Student: What is the target, and where does the binder sit?

Tutor: It is a copper chaperone from Phnomibacter, possibly just one domain. The binder, a nanobody, sits on a patch of helices and loops offering acidic, polar and hydrophobic side chains. Every structure and binding outcome here comes from computation rather than experiment.

Student: The target sequence is: MKVLYSFLVLLLMTTAAQAQQPKQQRAEIKVPQATCEPCKQIIEQMAPKYVDGLIKINVIFKRGVVQVTWYPDRTNLEEIKTAIANAGFDADDVTANPDTYKKLPACCKKPEATPSPK

The starting nanobody is: DVQLVESGGGVVQPGGSLRLSCVASGYTVSTVTNGWYRQAPGKEREKVAHIFFNGTTFYADSAKGRFTISRDESKNTVYLQMNSLRPEDTAAYYCRAIDFAKMTDYWGQGTLVTVSS

Here is the predicted structure of the unmutated complex.
């Protein structure tokens, strides 16, 4: 009797814990300016502190992309892209804030447009 | 120094309206994201709305269609117009400025909104 009660309570507890997984979405954002460690640090510091519902943010600066994972009931991809743009980085189709762009480290700025190659 | 001072909170009946104001000093509004957050008793603080440097906005699902964030750059003020208020909107409302270039943010001290019959 008592052993069966203990097993039923433990089983219910473990089943409840396994049944609930928060829904998540993932994306890769093109951020061509994200090409050095200082850029990675700037972008990743805005993670959970500044974008509510962002779970993971990882800058892959060798490819100029940012991988993000988020809770879709707390934020969306457009907000995440806009927050990156507000930090001074073009993020997919969202253009960087020009005032914050000017304050970025040199390695985080767009490659200077070379005057006509001729 | 950066300061954010909220005002406009109060007690209203369900279906009523309030306009919150956030007067900011010590920063240039065009370089930051401004937002409104709220915290009901015993709950985590949640985002209500943001307005970005380019005027783009975001609204939480609970605020869409009822609340409007705006700003007046000449007065360095951010507004939250709250319409069709419900008892579940009762909370302390906080203004926030997020400076992504400096990787810092600033909070006001909050203004209380109570919606009850």
């Amino acid at each position: 009797m008592k052993v069966l009660y203990s097993f039923l309570v433990l089983l219910l507890m473990t089943t409840a814990a396994q049944a609930q997984q928060p829904k998540q979405q993932r994306a890769e954002i093109k951020v061509p300016q994200a090409t050095c460690e200082p850029c990675k640090q700037i972008i990743e510091q805005m993670a959970p502190k500044y974008v509510d519902g962002l779970i993971k943010i990882n800058v892959i600066f060798k490819r100029g992309v940012v991988q993000v994972t988020w809770y879709p009931d707390r934020t969306n991809l457009e907000e995440i892209k806009t927050a990156i743009a507000n930090a001074g980085f073009d993020a997919d189709d969202v253009t960087a804030n020009p005032d914050t762009y000017k304050k970025l480290p040199a390695c985080c700025k767009k490659p200077e447009a070379t005057p006509s190659p001729k | 120094d950066v300061q954010l001072v909220e005002s406009g909170g109060g007690v209203v009946q369900p279906g009523g309206s309030l306009r919150l104001s956030c007067v900011a000093s010590g920063y240039t509004v065009s370089t930051v994201t401004n937002g409104w957050y709220r915290q009901a008793p015993g709950k985590e603080r949640e985002k209500v709305a943001h307005i970005f440097f380019n005027g783009t906005t975001f609204y939480a699902d609970s605020a869409k269609g009822r609340f409007t964030i705006s700003r007046d750059e000449s007065k360095n003020t951010v507004y939250l117009q709250m319409n069709s208020l419900r008892p579940e909107d009762t909370a302390a409302y906080y203004c926030r400025a997020i400076d992504f270039a400096k990787m810092t943010d600033y909070w006001g001290q909050g203004t209380l909104v109570t919606v009850s019959s």

Tutor: Numbering runs sequentially along each chain, not by an antibody scheme. Substitutions are always in the binder, and each candidate is compared with the template, the best design so far.

Student: In CDR2, Phe53 rests against target Asn86 and Asn97. I can only afford substitutions that improve binding. Does F53Q qualify?

Tutor: It doesn't; predicted binding goes down. No reliable pose emerges, so I can only infer that flexible glutamine is a poor replacement for a flat ring.

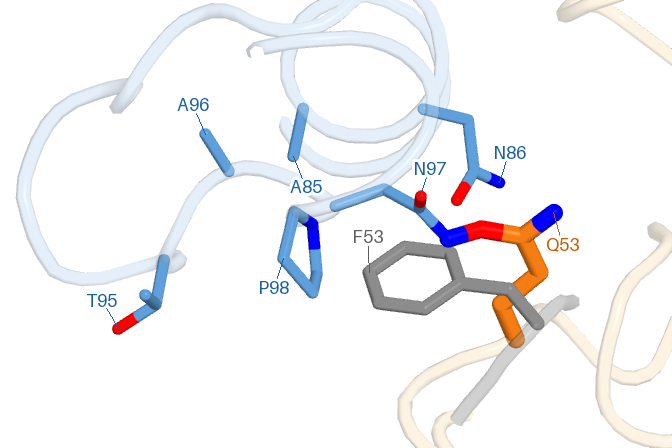
F53Q near target Asn86 and Asn97, with the old side chain gray, the new one orange and target residues blue. In every panel, a dashed line is a polar contact in that particular model; a bond that most other predictions lack is treated as absent in the text.

Student: Does binding survive F53W, at that same position?

Tutor: Yes, and it is predicted to improve greatly. Tryptophan keeps both asparagine contacts and adds target Thr82 and Ala85, although binder Thr104 loses a backbone hydrogen bond. The larger ring probably covers more of the helix. This becomes the template.

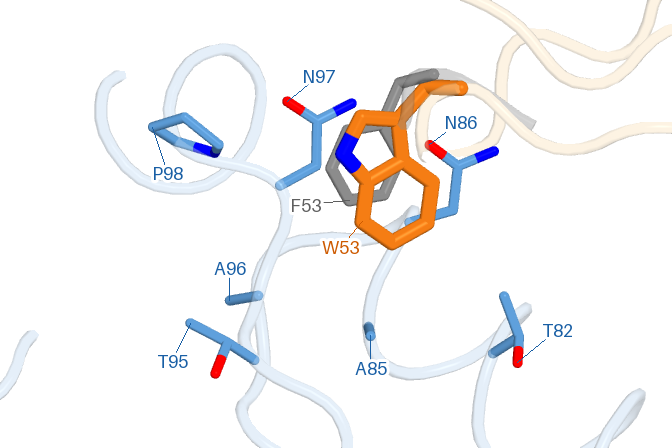
F53W with target Thr82, Ala85, Asn86 and Asn97.

Student: Thr56 in CDR2 grazes target Thr82, and Ala101 in CDR3 touches target Thr100. What does T56R/A101L do to affinity?

Tutor: Raises it, in the prediction. Arg56 forms salt bridges with target Glu78 and Asp93 and lies against Thr82 and Val94, while Leu101 additionally reaches target Lys103. Charge pairing and extra packing could both help. The pair joins the template.

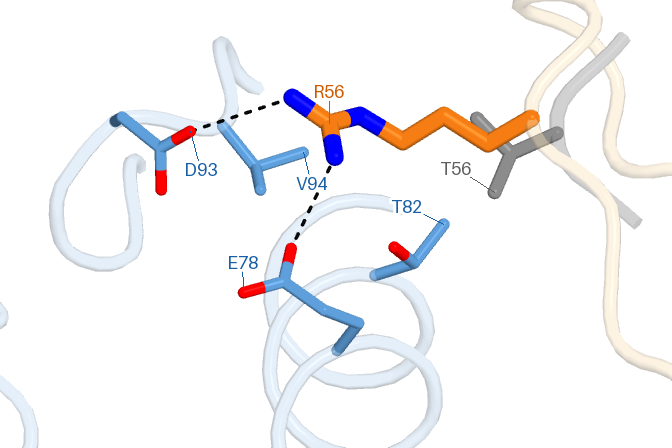
T56R with target Glu78, Thr82, Asp93 and Val94.

Student: In CDR2, Asn54 brushes target Thr82 and Val94, while Phe58 contacts target Thr75, Asn76 and Glu79. Is N54S/F58Y tighter, looser or the same?

Tutor: Much looser, as modelled. Tyr58 adds a hydrogen bond to the backbone of target Arg74, but binder Lys47 loses its own there. Ser54 makes no lasting contact, and binder Trp53 and Arg56 stop packing against target Thr82. The loop may have shifted.

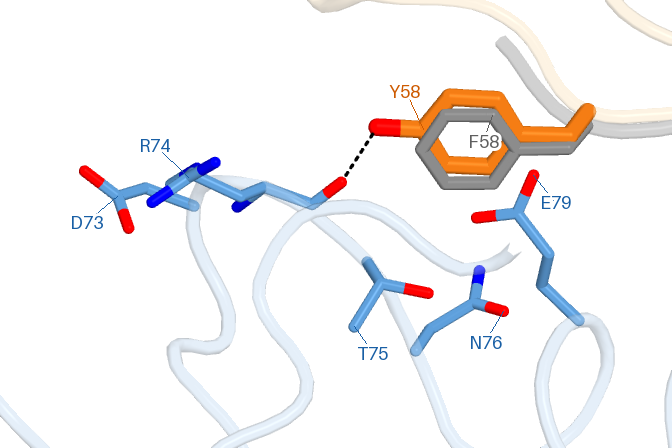
F58Y with target Arg74, Thr75, Asn76 and Glu79.

Student: Trp53 spans target Thr82, Ala85, Asn86 and Asn97, and Arg56 pairs with Glu78 and Asp93. How does reverting both, W53F/R56T, alter the interaction?

Tutor: The computed interaction is greatly diminished. Phe53 trades target Thr82 for Ala96, and Thr56 has no salt bridges. Leu101 evidently cannot sustain the template's advantage alone.

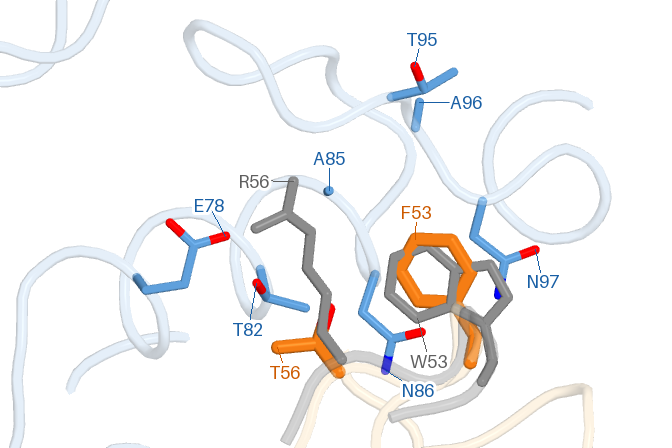
W53F/R56T with target Glu78, Thr82, Asn86 and Asn97.

Student: Thr33 in CDR1 hydrogen-bonds to target Asn86. Does T33P/R56Y, which also replaces the salt-bridging arginine, qualify as an improvement?

Tutor: It doesn't; predicted binding falls steeply. Pro33 touches target Tyr50 and Asn86. Tyr56 hydrogen-bonds to target Asn76 and lies along Glu78, Glu79 and Thr82, but offers those acids no positive charge. That loss or proline's backbone constraint could be responsible.

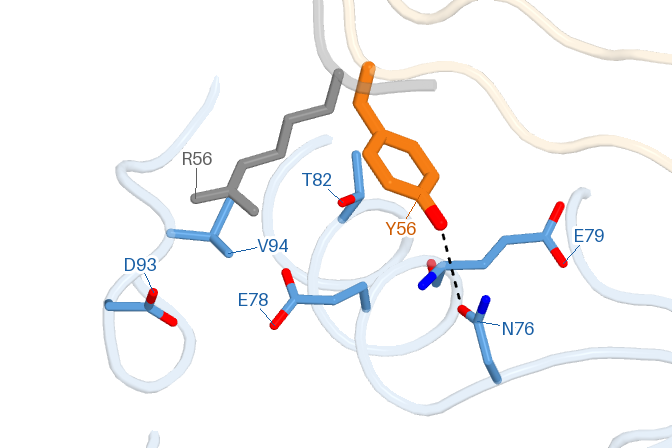
R56Y with target Asn76, Glu78, Glu79 and Thr82.

Student: Does binding survive W53T, replacing the ring that covers target Thr82, Ala85 and the two asparagines?

Tutor: No, it is expected to weaken sharply. Threonine hydrogen-bonds to target Asn86 and Asn97, but gives up the broad packing. Exposed asparagines can already bond to water, so those new bonds probably repay little.

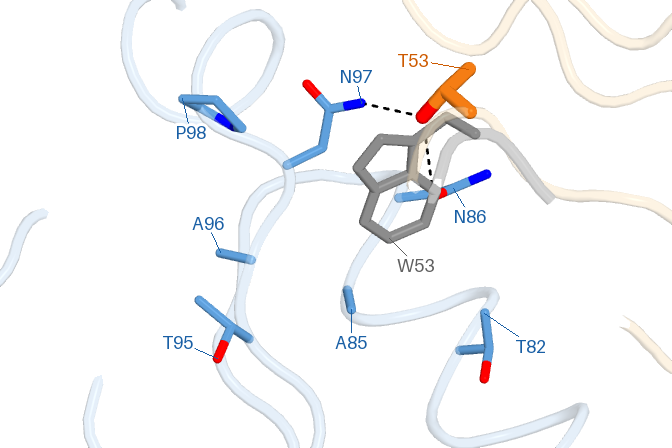
W53T with target Thr82, Ala85, Asn86 and Asn97.

Student: Binder His50 in CDR2 hydrogen-bonds to target Glu79, and Asp105 in CDR3 skims target Tyr50. What does H50Y/D105W do to affinity?

Tutor: Reduces it considerably, by the prediction. Trp105 settles against target Tyr50, but the binder's new tyrosine loses the Glu79 hydrogen bond. Histidine may fit that spot better, though either substitution could be costly.

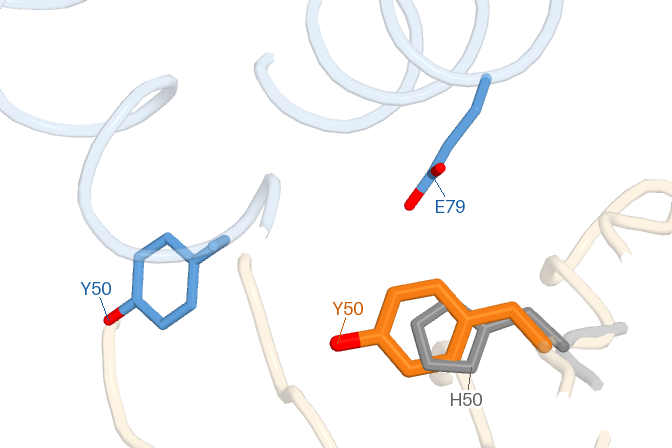
H50Y with target Tyr50 and Glu79.

Student: Phe52 in CDR2 leans on target Glu79 and Thr82. What is the verdict on F52N?

Tutor: Predicted binding is far looser, with no dependable pose. Presumably a small polar amide cannot replace the ring's contact with the helix.

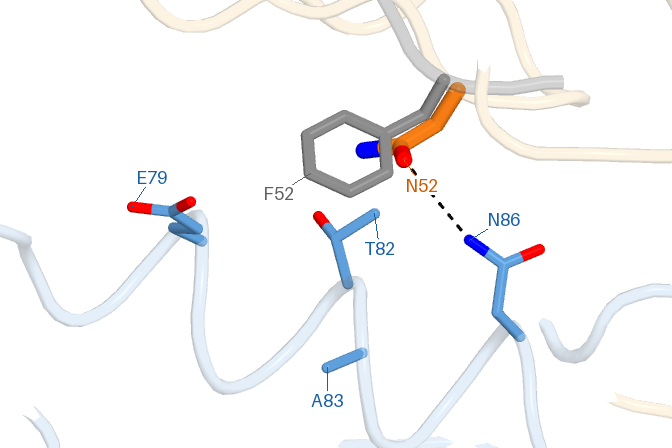
F52N with target Glu79, Thr82, Ala83 and Asn86.

Student: How does W53F alone alter the interaction, given tryptophan's reach from target Thr82 to Asn97?

Tutor: It is greatly diminished in the model. Phe53 touches target Asn86, Ala96 and Asn97 but misses Thr82 and Ala85, and binder Arg56 stops packing against Thr82. This isolates position 53, where ring size appears to matter as well as aromaticity.

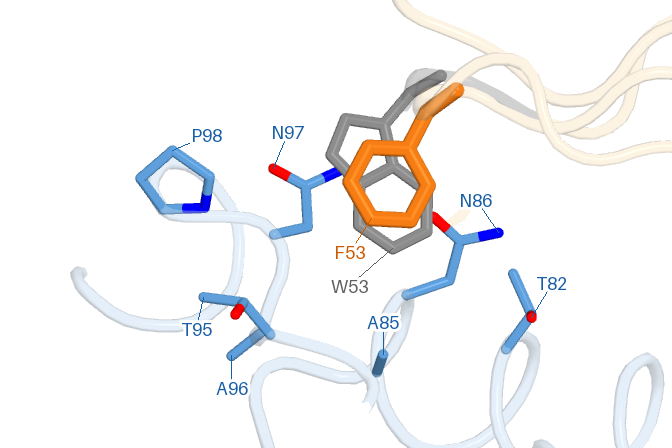
W53F with target Thr82, Ala85, Asn86, Ala96 and Asn97.

Student: Back to Phe52, against target Glu79 and Thr82. Does F52K make the cut?

Tutor: It doesn't; computed binding drops heavily, and the pose is uncertain. Lysine might in principle pair with Glu79, but as with asparagine, losing the hydrophobic ring seems to matter more.

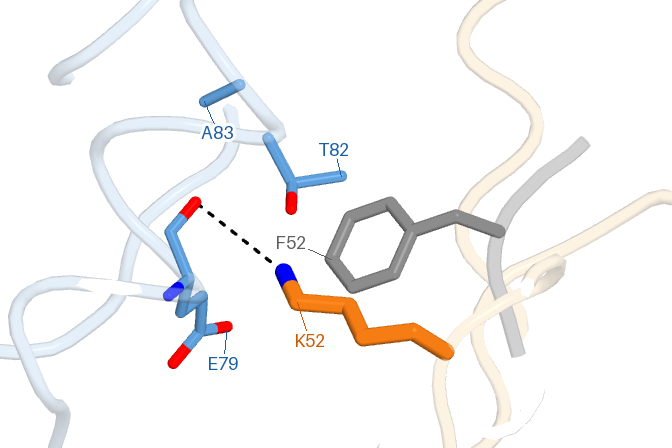
F52K with target Glu79, Thr82 and Ala83.

Student: Asn54 has only glancing contact with target Thr82 and Val94. Does binding survive N54G intact?

Tutor: No, it is predicted to weaken greatly. Glycine makes no stable contact. Binder Trp53 leaves target Thr82 and Ala85, gaining Pro98 and a hydrogen bond to Asn86, while binder Phe52 loses target Glu79. Asn54 may hold the loop in shape, which would also fit the serine candidate.

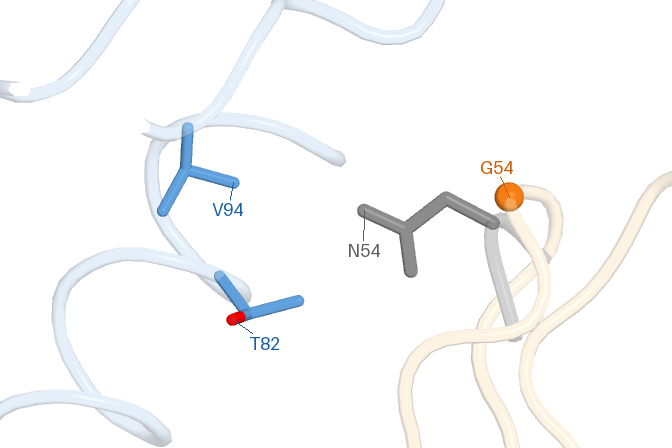
N54G with target Thr82 and Val94.

Student: Leu101 rests on target Thr100 and Lys103. What does L101P do to affinity?

Tutor: Lowers the predicted affinity a great deal. Proline keeps only Thr100. It lacks leucine's reach and may also distort CDR3.

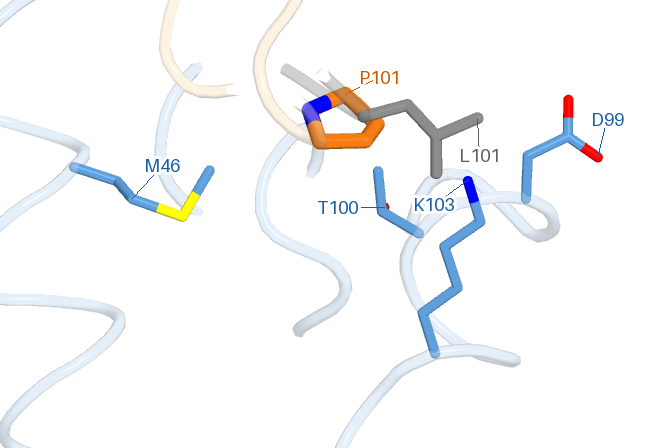
L101P with target Thr100 and Lys103.

Student: Thr33 has that hydrogen bond to target Asn86. Is T33V tighter, looser or the same?

Tutor: Tighter, in the prediction, although valine hardly touches Asn86. Binder Phe52 gains target Ala83, and binder Lys47 gains Asp52. Binder Arg56 now hydrogen-bonds to target Thr82 but loses Asp93 and Val94. These mixed changes don't clearly explain the gain; perhaps a similarly shaped nonpolar residue seats its neighbours better. Val33 enters the template.

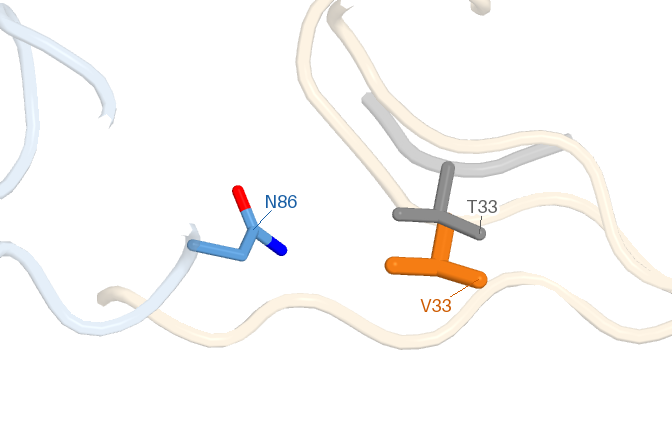
T33V beside target Asn86.

Student: Phe52 now covers target Glu79, Thr82 and Ala83, while Arg96 in CDR3 grazes target Lys49 and Tyr50. How does F52M/R96K alter the interaction?

Tutor: The modelled interaction is much diminished. Met52 keeps only Thr82, Lys96 has no persistent contact, and binder Asp61 parts from target Asp73. This fits a need for the ring at 52, though R96K may contribute.

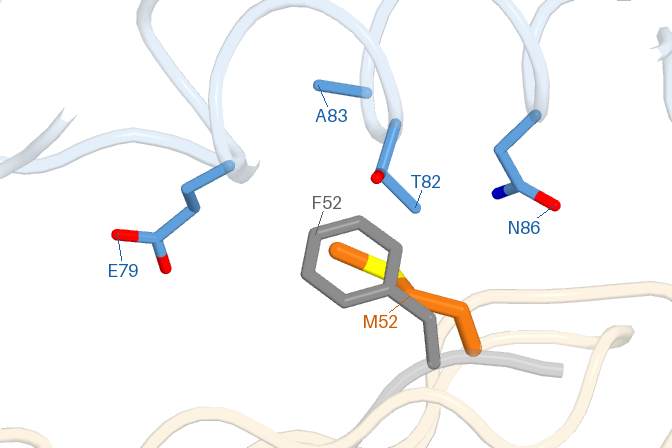
F52M with target Glu79, Thr82 and Ala83.

Student: Val33 lightly touches target Asn86, and Phe58 now lies over target Glu78, Glu79 and Thr82. Does V33H/F58M qualify as a gain?

Tutor: It doesn't; predicted binding goes far down. Met58 retains only Glu79, His33 merely brushes target Glu79 and Asn86, and the contacts that arrived with Val33 disappear. Crowding at 33 or thinner packing at 58 could explain it.

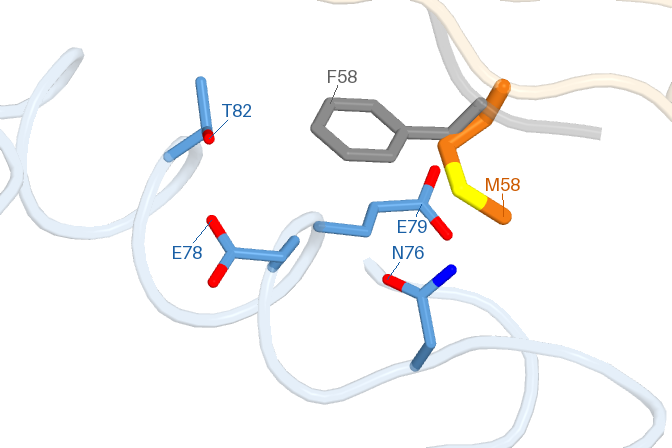
F58M with target Glu78, Glu79 and Thr82.

Student: In CDR3, Phe100 contacts target Met46, Tyr50, Ala83, Asn86 and Ala87. Met103 touches target Met46 and makes a backbone hydrogen bond to Tyr50. Does binding survive F100Y/M103E?

Tutor: Yes, and the prediction improves. Tyr100 lies against target Tyr50, Asn86 and Thr100 and hydrogen-bonds to Asn97. Glu103 keeps Met46 but loses the backbone bond, and binder Leu101 moves from target Thr100 to Asp99. Tyrosine's hydroxyl plausibly adds a polar anchor without sacrificing the ring, but neither substitution is isolated. Both enter the template.

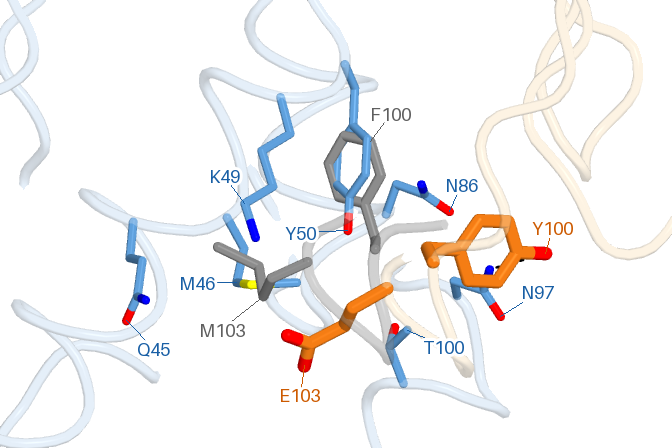
F100Y/M103E with target Met46, Tyr50, Asn86, Asn97 and Thr100.

Student: Phe58 covers target Glu78, Glu79 and Thr82, and Ile98 in CDR3 meets target Tyr50. What does F58I/I98F do to affinity?

Tutor: Reduces it markedly, as computed. Phe98 adds target Lys49, but Ile58 holds only Glu79, and binder Asp61 loses target Asp73. The shrunken contact at 58 echoes methionine's, suggesting that a flat ring suits this spot, though Phe98 could share the blame.

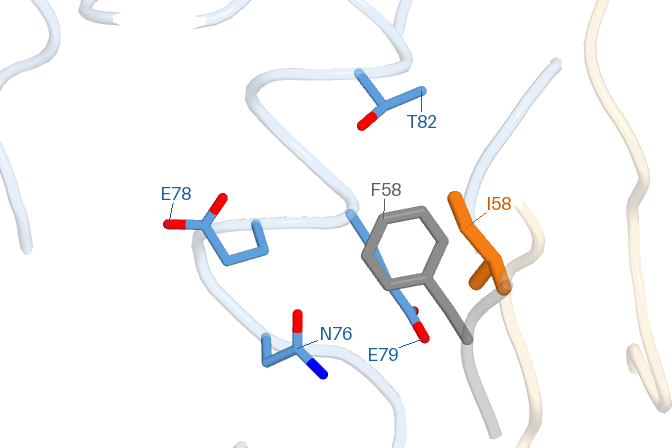
F58I with target Glu78, Glu79 and Thr82.

Student: Val33 skims target Tyr50 and Asn86, and Ile98 sits against that tyrosine. What is the verdict on V33S/I98M?

Tutor: Much looser, according to the model. Ser33 restores the hydrogen bond to target Asn86 and Met98 still meets Tyr50, so the contacts don't explain the drop. Perhaps the stiffer, branched side chains hold the loops better.

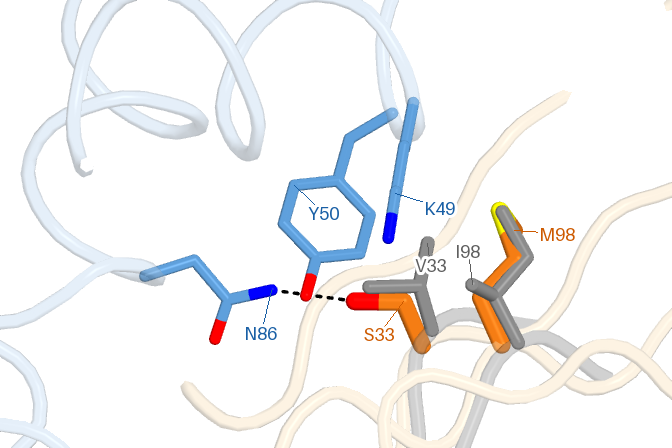
V33S/I98M with target Lys49, Tyr50 and Asn86.

Student: Which design comes out best overall?

Tutor: The template carrying T33V/F53W/T56R/F100Y/A101L/M103E. It is predicted to bind far better than the start, with a confidently modelled interface.

Its sequence is: DVQLVESGGGVVQPGGSLRLSCVASGYTVSTVVNGWYRQAPGKEREKVAHIFWNGRTFYADSAKGRFTISRDESKNTVYLQMNSLRPEDTAAYYCRAIDYLKETDYWGQGTLVTVSS

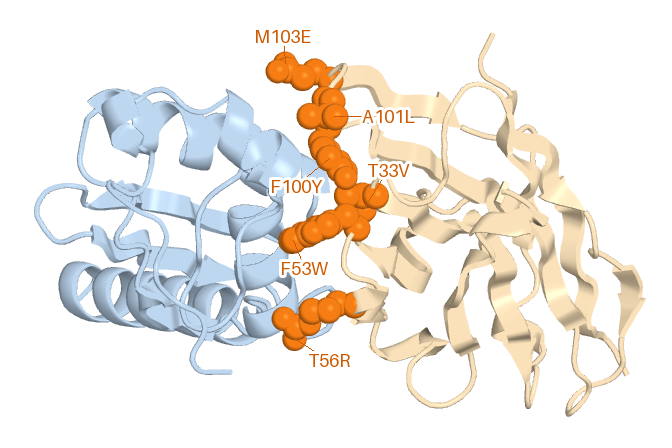
The whole final complex, target pale blue and binder pale orange, with side chains that differ from the start as orange spheres.

Student: So what does this target want from a binder?

Tutor: The predictions favor aromatic rings from CDR2 against the target helix running from Glu78 to Asn86. The clearest cases are tryptophan at binder position 53 and phenylalanine at 52. Phenylalanine at 58 and arginine at 56, facing target Glu78, have support only from paired substitutions. Asn54 seems to brace this loop, and valine is preferred to threonine at 33.

Around that core, the favored design keeps binder Lys47 and His50 paired with target Glu79, and binder Asp61 against target Asp73. In CDR3, Ile98 and Tyr100 meet target Tyr50, Tyr100 also bonds to Asn97, Leu101 reaches Lys103, and Glu103 touches Met46.

The predictions argue against shrinking the CDR2 rings, replacing them with polar or charged side chains, or putting glycine at 54 or proline at 101. On this surface, a new hydrogen bond does not appear to compensate for lost aromatic packing.